Interviewer: The target is a bacterial DUF5615 domain-containing protein, with this sequence: MKIRFQADVDLNHIIVKATLRRESLIDFQSAQTANLDSLSDLEVLAVAARLGRVLVSHDRKTMPLNFSEFITQTRSSGVIIIPQNISIRAAVEDIVLIWEASEAEEWINRIHILPL

The starting binder is a nanobody, numbered sequentially along its chain: EVQVVESGGGLVQPGGSLRLSCAASGFTFSSDLVSLGWYRQAPGNQHERVAIILENGSTQYPDSVKGRFTISRDNAKNTGYLQMNSLKSEDTAVYYCATSVRRSDYLYHTYWGQGTQVTVSS

Folding the sequences together gives this model.
Amino acid sequence: MKIRFQADVDLNHIIVKATLRRESLIDFQSAQTANLDSLSDLEVLAVAARLGRVLVSHDRKTMPLNFSEFITQTRSSGVIIIPQNISIRAAVEDIVLIWEASEAEEWINRIHILPL
Amino acid sequence: EVQVVESGGGLVQPGGSLRLSCAASGFTFSSDLVSLGWYRQAPGNQHERVAIILENGSTQYPDSVKGRFTISRDNAKNTGYLQMNSLKSEDTAVYYCATSVRRSDYLYHTYWGQGTQVTVSS
């Protein structure tokens, strides 16, 4: 199945807009649409998992540890971490490549810190 | 300990060719490599990806190098390659190899080499 993405609250929304400009078929849901404001990392992971979406976040500090705890009890559709020090262009290139070249099933219980 | 080391850079005339190598240790390509990419950085610029090869063999190149650069890998030698043909002065940069590696059942992380200088000058 094609990957569906979920933006975390901290994700630069320019990345979401630029991704959709490059490939309009990508399903990339905003944090506002998913009501992620004020949720903890574990709560955000739970929402993304319930929706079957790969979470996209800038949080490399706490999300990996929270993810490792989360997947001991609950199946995650996966997480992509975009470090703040990579360019918007590089982030968009990686997200589009992931969508084009991989399947949603490959991302189950996987967290990947970019760049590719 | 994971290490990634680039080699093969140097001075070359416009229109010339170079082959870069990316030797890795501390993990194996066949079991652990998710992707291998080549990036370049000229002074004052951000890193630009010039080639990537995925676990499944898929490759991508930006238009600026498409048709001139070819990425490959040799899993038996734990080494990636970038063949650069028809080199231009704007290809002058430090070239870095980046490997995205499976570190555990769930965690994937990228390791960078120290870079190798490519200079295209007449």
């Amino acid at each position: 199945m094609k990957i569906r993405f979920q933006a975390d609250v901290d994700l630069n929304h320019i990345i979401v807009k630029a991704t959709l400009r490059r490939e309009s078929l990508i399903d990339f849901q905003s944090a506002q649409t998913a009501n992620l404001d004020s949720l903890s990392d574990l709560e955000v992971l739970a929402v993304a998992a319930r929706l079957g979406r790969v979470l996209v976040s800038h949080d490399r500090k706490t999300m990996p540890l929270n993810f490792s705890e989360f997947i001991t009890q609950t199946r995650s559709s996966g997480v992509i971490i975009i470090p703040q020090n990579i360019s918007i262009r590089a982030a968009v290139e990686d997200i589009v490549l992931i969508w084009e070249a991989s399947e949603a099933e490959e991302w189950i219980n996987r967290i990947h810190i970019l760049p590719l | 300990e994971v290490q990634v080391v680039e080699s093969g850079g140097g001075l070359v005339q416009p229109g010339g060719s170079l082959r870069l190598s990316c030797a890795a240790s501390g993990f194996t390509f066949s079991s652990d490599l998710v992707s291998l990419g080549w990036y370049r950085q000229a002074p004052g610029n951000q890193h630009e990806r010039v080639a990537i090869i995925l676990e499944n063999g898929s490759t991508q190149y930006p238009d600026s190098v498409k048709g001139r650069f070819t990425i490959s890998r040799d899993n038996a030698k734990n080494t990636g390659y970038l063949q650069m043909n028809s080199l231009k002065s704007e290809d002058t940069a430090v070239y870095y190899c980046a490997t995205s590696v499976r570190r555990s059942d769930y965690l994937y992380h990228t390791y960078w080499g120290q870079g190798t200088q490519v200079t295209v000058s007449s």

Designer: All structures and effects on binding here are computed predictions rather than measurements.

Interviewer: The first trial edits the binder from Y to H at position 108. What happens?

Designer: Y108, in CDR3, lies against target R110 and H112, while its backbone hydrogen-bonds to those of target I111 and I113. Histidine ranks worse than the starting design, which is the reference until something outranks it. No reliable pose emerges, but the smaller ring may cover that surface less well.

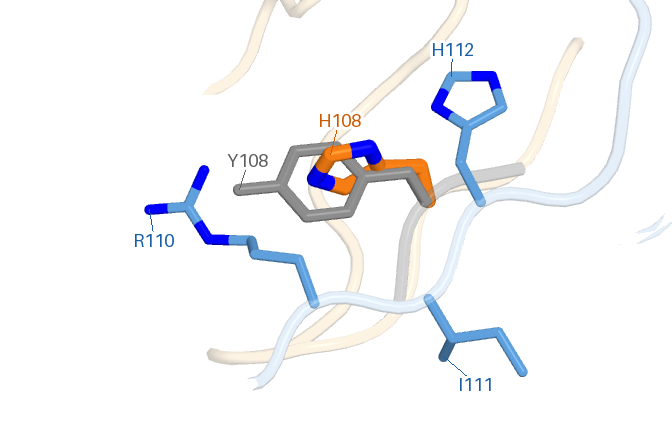
Y to H at position 108 near target R110, I111 and H112, with the old side chain gray, the new one orange and target residues blue. These views use one predicted model apiece and draw its polar contacts as dashes; the discussion ignores those that don't recur across predictions.

Interviewer: What about S to F at position 35?

Designer: This CDR1 serine only grazes target L116. The edit is predicted to be very damaging. The binder's placement becomes uncertain, perhaps because there is no room for a ring here.

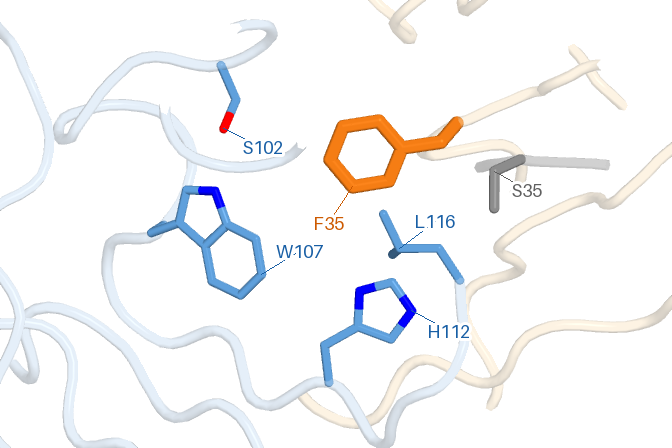
S to F at position 35, with target S102, W107, H112 and L116.

Interviewer: And Y to I at position 106, in CDR3?

Designer: The tyrosine rests against target F67, S68, I71 and I111, and pairs its backbone with that of I111. The predicted effect is strongly negative. The new contacts are unclear, though a short, branched side chain probably cannot span helix and strand as the ring does.

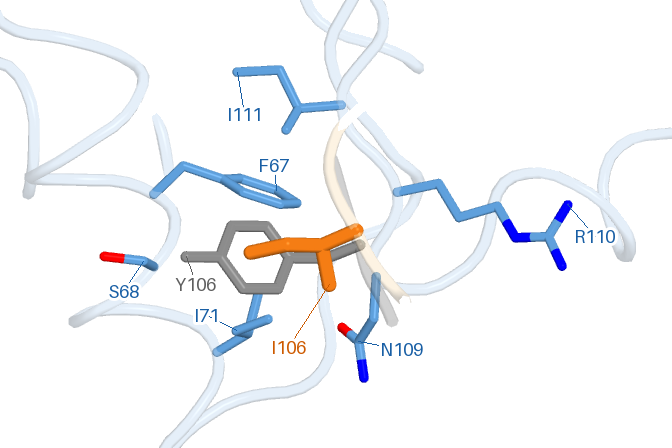
Y to I at position 106, with target F67, S68, I71 and I111.

Interviewer: How does D to G at position 105 fare?

Designer: D105, also in CDR3, just brushes target N109. Glycine is predicted to be tolerated, ranking about level, so the reference stays. The same faint contact remains, suggesting that the acidic side chain contributes little.

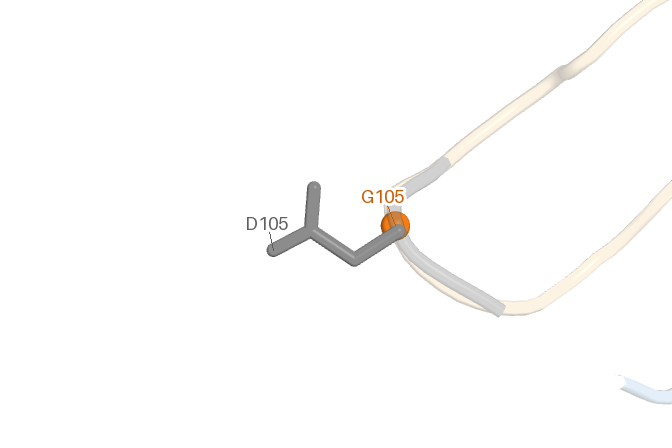
D to G at position 105, with no target residue close enough to be drawn.

Interviewer: What does S to N at position 100 do?

Designer: This CDR3 serine hydrogen-bonds to target H112 and sits against target L116. Asparagine ranks worse and gives no dependable structure. It can also form hydrogen bonds, so its extra size may be the difficulty.

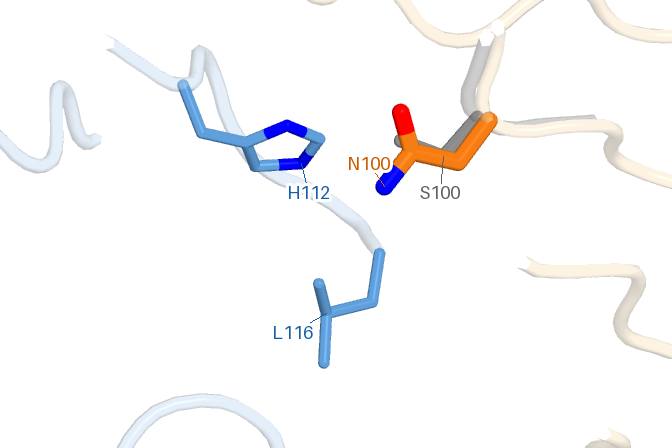
S to N at position 100, with target H112 and L116.

Interviewer: In CDR2, what about I to W at position 52?

Designer: The isoleucine nestles against two target leucines, L97 and L116. With tryptophan the design ranks far worse and has no clear pose. The double ring is hydrophobic too, but plausibly too bulky for that space.

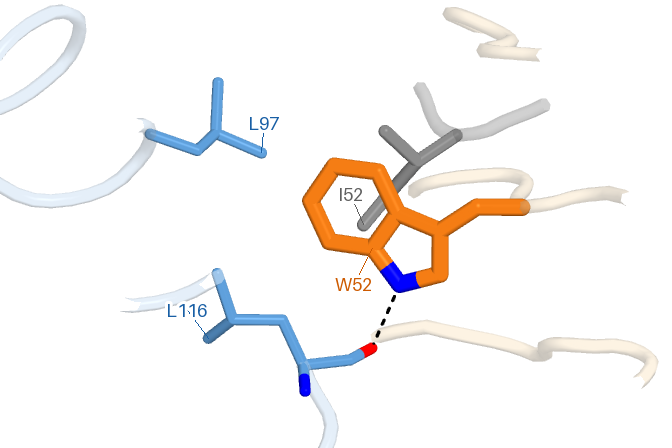
I to W at position 52, with target L97 and L116.

Interviewer: Suppose the edit is S to D at position 100.

Designer: The serine's hydrogen bond to target H112 and contact with target L116 are again at stake. Aspartate is predicted to be severely damaging, and its contacts cannot be assigned. It is about the size of asparagine, so the further penalty may come from burying a charge.

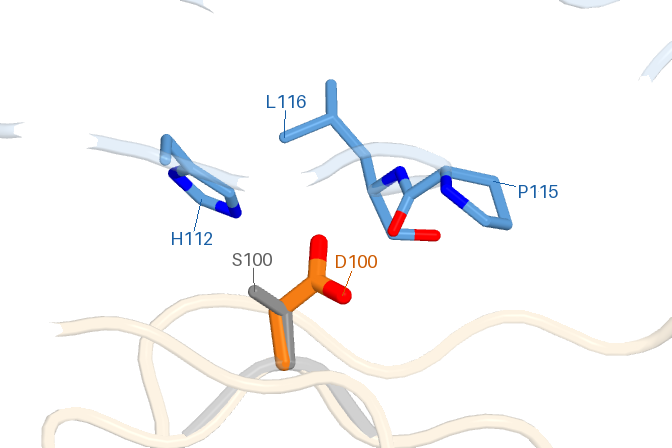
S to D at position 100, laid onto the earlier design's pose, with target H112, P115 and L116.

Interviewer: And D to Y at position 105?

Designer: The aspartate has only its marginal contact with target N109. The predicted effect is negative, with no trustworthy pose. Since glycine is tolerated, added bulk is a likelier cause than lost charge, but the contacts don't explain it.

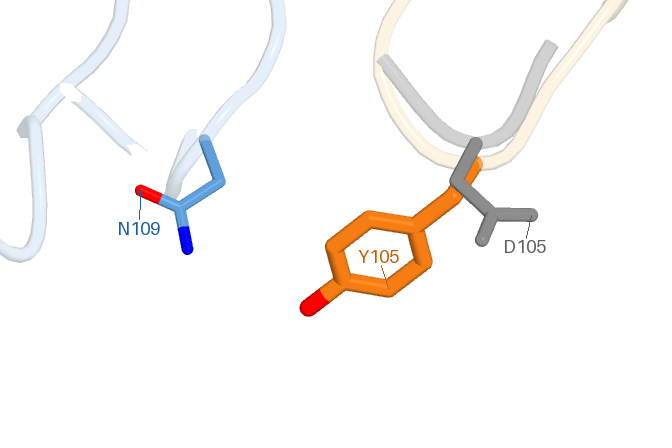
D to Y at position 105, with target N109.

Interviewer: What comes of Y to K at position 108?

Designer: That replaces the ring lying on target R110 and H112. Lysine is predicted to be damaging. The pose is unresolved, but a flexible chain presumably substitutes poorly for a flat ring, and its positive charge may be unwelcome beside the arginine.

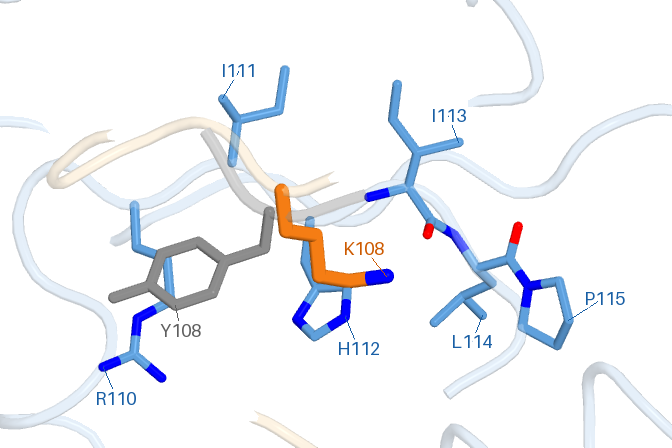
Y to K at position 108, laid onto the earlier design's pose, with target R110 through P115.

Interviewer: How about Y to W at position 108?

Designer: The same tyrosine contacts, target R110 and H112, are involved. Tryptophan ranks worse and cannot be placed reliably. Being aromatic seems insufficient, so tyrosine's dimensions or its hydroxyl may matter.

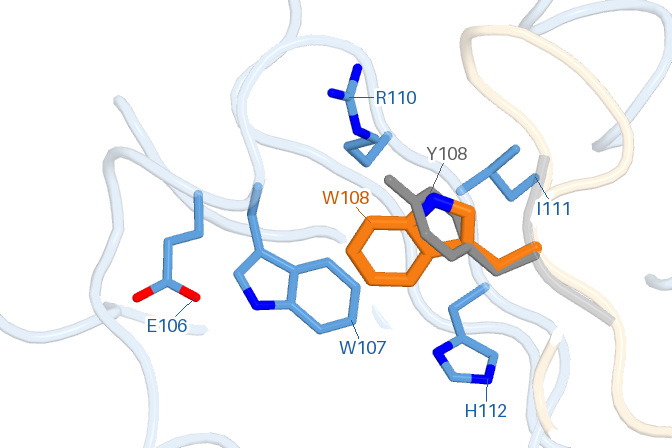
Y to W at position 108, with target E106, W107, R110, I111 and H112.

Interviewer: What happens with Q to F at position 60?

Designer: This CDR2 glutamine touches target L97 and hydrogen-bonds to target E100. The predicted effect is neutral, and the edit isn't kept. Phenylalanine meets target L97 and A101 without the hydrogen bond, while binder L54 loses its contact with that leucine. The gains and losses may cancel.

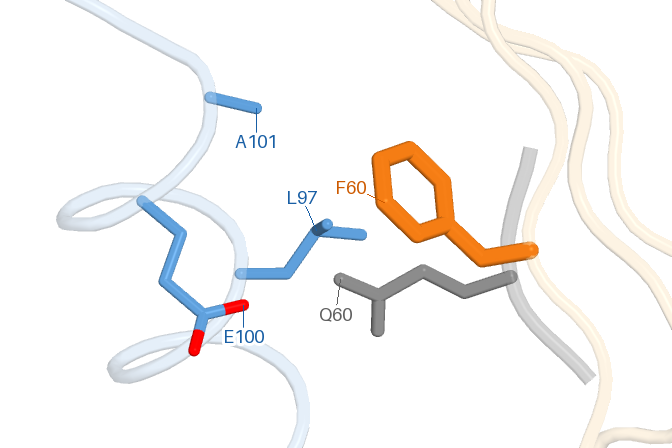
Q to F at position 60, with target L97, E100 and A101.

Interviewer: And S to E at position 35?

Designer: The serine scarcely reaches target L116. Glutamate ranks far worse, leaving the binder's position in doubt. A longer, charged side chain may be hard to accommodate, however little the serine itself touches.

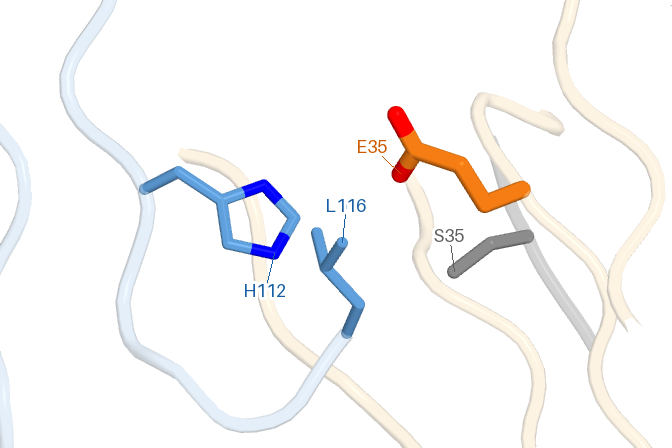
S to E at position 35, with target H112 and L116.

Interviewer: What about S to R at position 35?

Designer: Starting from that same light contact with target L116, the predicted effect is strongly negative, with no credible pose. Aromatic, acidic and basic replacements all fare badly, which points to size as the likely shared problem.

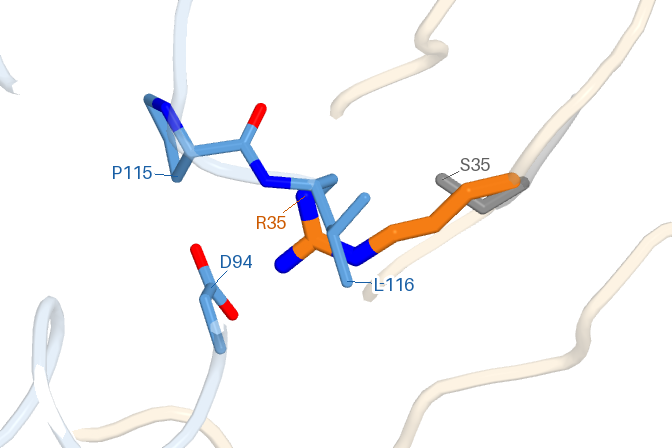
S to R at position 35, laid onto the earlier design's pose, with target D94, P115 and L116.

Interviewer: How does Y to I at position 108 compare?

Designer: Tyrosine combines backbone pairing to the target strand with side-chain contacts to target R110 and H112. Isoleucine is predicted to be damaging, and its arrangement is uncertain. It generally suits strands, but that apparently doesn't make up for the ring.

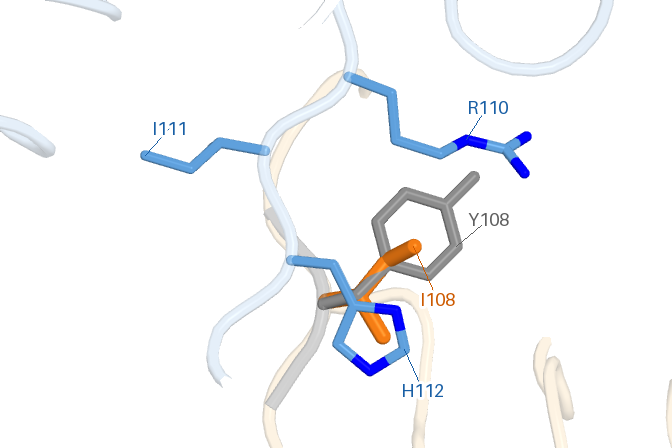
Y to I at position 108, with target R110, I111 and H112.

Interviewer: And Y to L at position 108?

Designer: This too removes the ring from target R110 and H112. Leucine ranks far worse and yields no firm pose. Hydrophobicity alone seems unable to replace tyrosine's shape, though the contacts don't say why leucine suffers more than isoleucine.

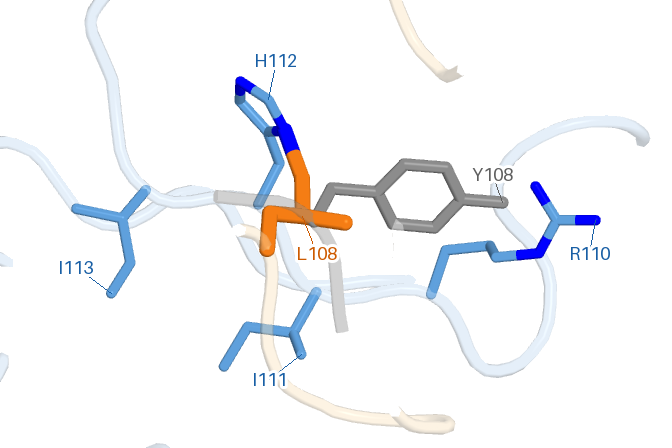
Y to L at position 108, with target R110, I111, H112 and I113.

Interviewer: What does H to E at position 109 do?

Designer: This CDR3 histidine makes only glancing contact with target R60 and I113. The edit is predicted to be advantageous, and the variant becomes the reference. Glutamate settles against target I113, which may account for the gain. Its charge might also suit the nearby arginine, but no salt bridge is modelled.

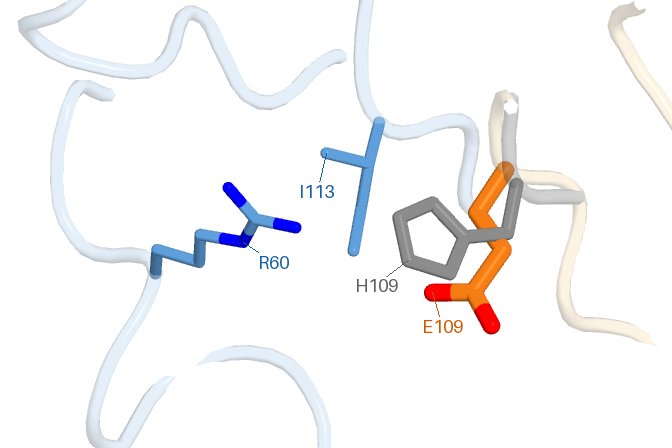
H to E at position 109, with target R60 and I113.

Interviewer: On that reference, what about V to Y at position 34?

Designer: The valine, in CDR1, hardly reaches target R110 and H112. Tyrosine ranks far better and joins E109 in the new reference. It lies against target H112 and L116, probably filling space that valine leaves open.

Elsewhere, binder N56 gains a hydrogen bond to the backbone of target A101, and binder E55 comes close to the like-charged target E106. Binder S100 loses its hydrogen bond to target H112, and binder T110 its packing against target P115. The gains appear to outweigh these costs.

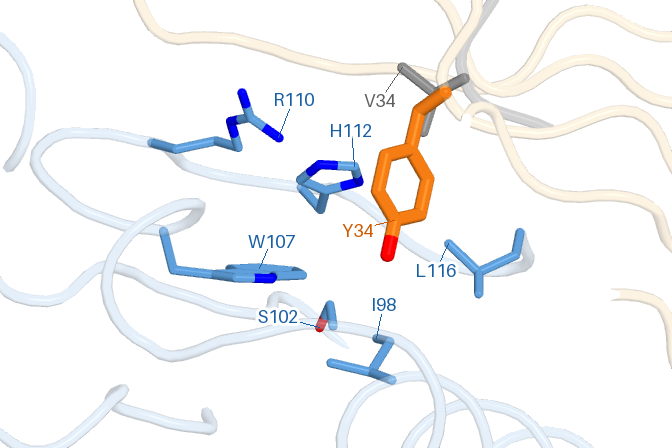
V to Y at position 34, with target I98, S102, W107, R110, H112 and L116.

Interviewer: How does N to S at position 56 fare?

Designer: This is the CDR2 asparagine bonded to the backbone of target A101. Serine is predicted to be tolerated, ranking about the same, and the reference keeps asparagine. Serine makes no consistent target contact, so that hydrogen bond is probably dispensable.

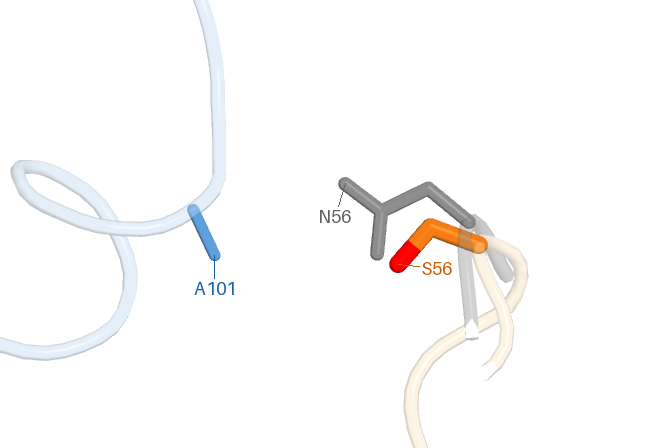
N to S at position 56, with target A101.

Interviewer: And I to M at position 52?

Designer: The isoleucine still sits against target L97 and L116. The predicted effect is negative. Methionine touches both leucines too, so the contacts alone don't explain the drop. Taken with the tryptophan trial, it suggests that a compact, branched side chain fits best.

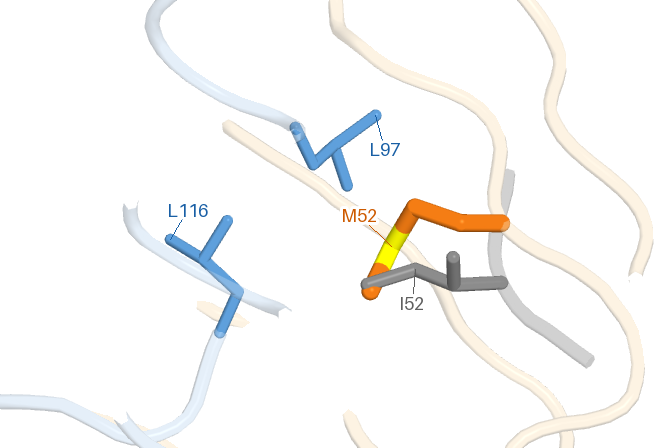
I to M at position 52, with target L97 and L116.

Interviewer: Which design ranks best overall?

Designer: The one carrying H to E at position 109 and V to Y at position 34. It ranks far better than the start, and its interface is predicted with confidence.

Its sequence is: EVQVVESGGGLVQPGGSLRLSCAASGFTFSSDLYSLGWYRQAPGNQHERVAIILENGSTQYPDSVKGRFTISRDNAKNTGYLQMNSLKSEDTAVYYCATSVRRSDYLYETYWGQGTQVTVSS

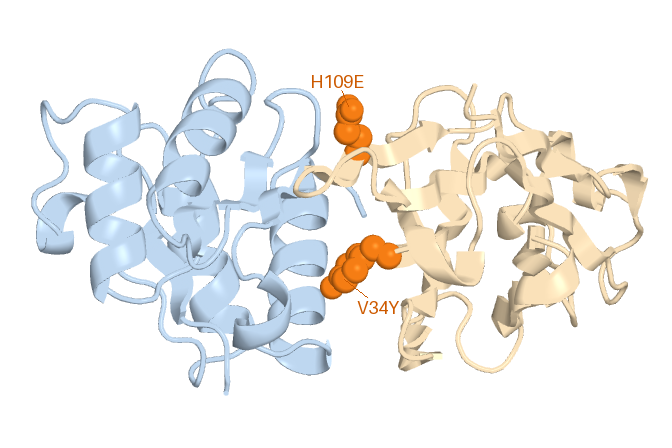
The whole final complex, with the target pale blue, the binder pale orange and the side chains that differ from the start as orange spheres.

Interviewer: So what does this target want from a binder?

Designer: The predictions favor a CDR3 that pairs its backbone with the target strand at I111 and I113 and carries tyrosines at binder positions 106 and 108. The first reaches the target helix bearing F67, S68 and I71. The second covers target R110 and H112 and outranks every replacement tried. Beside it, binder position 109 does better with glutamate, resting on target I113, than with histidine.

They also favor a close fit around target L116, with tyrosine at binder position 34, small serines at 35 and 100, and isoleucine at 52. That isoleucine shares target L97 with binder L54 and Q60. The binder's framework contributes modelled contacts that no trial tests: Y39 hydrogen-bonds to the backbone of target L116, R49 forms a salt bridge with target D94, and W112 lies against target P115.

Binder positions 56, 60 and 105 show some freedom, accepting serine, phenylalanine and glycine respectively. What the predictions disfavor is replacing the binder's tyrosines at 106 and 108, putting larger or charged side chains at 35 or 100, using a bulkier or more flexible one at 52, or adding tyrosine at 105.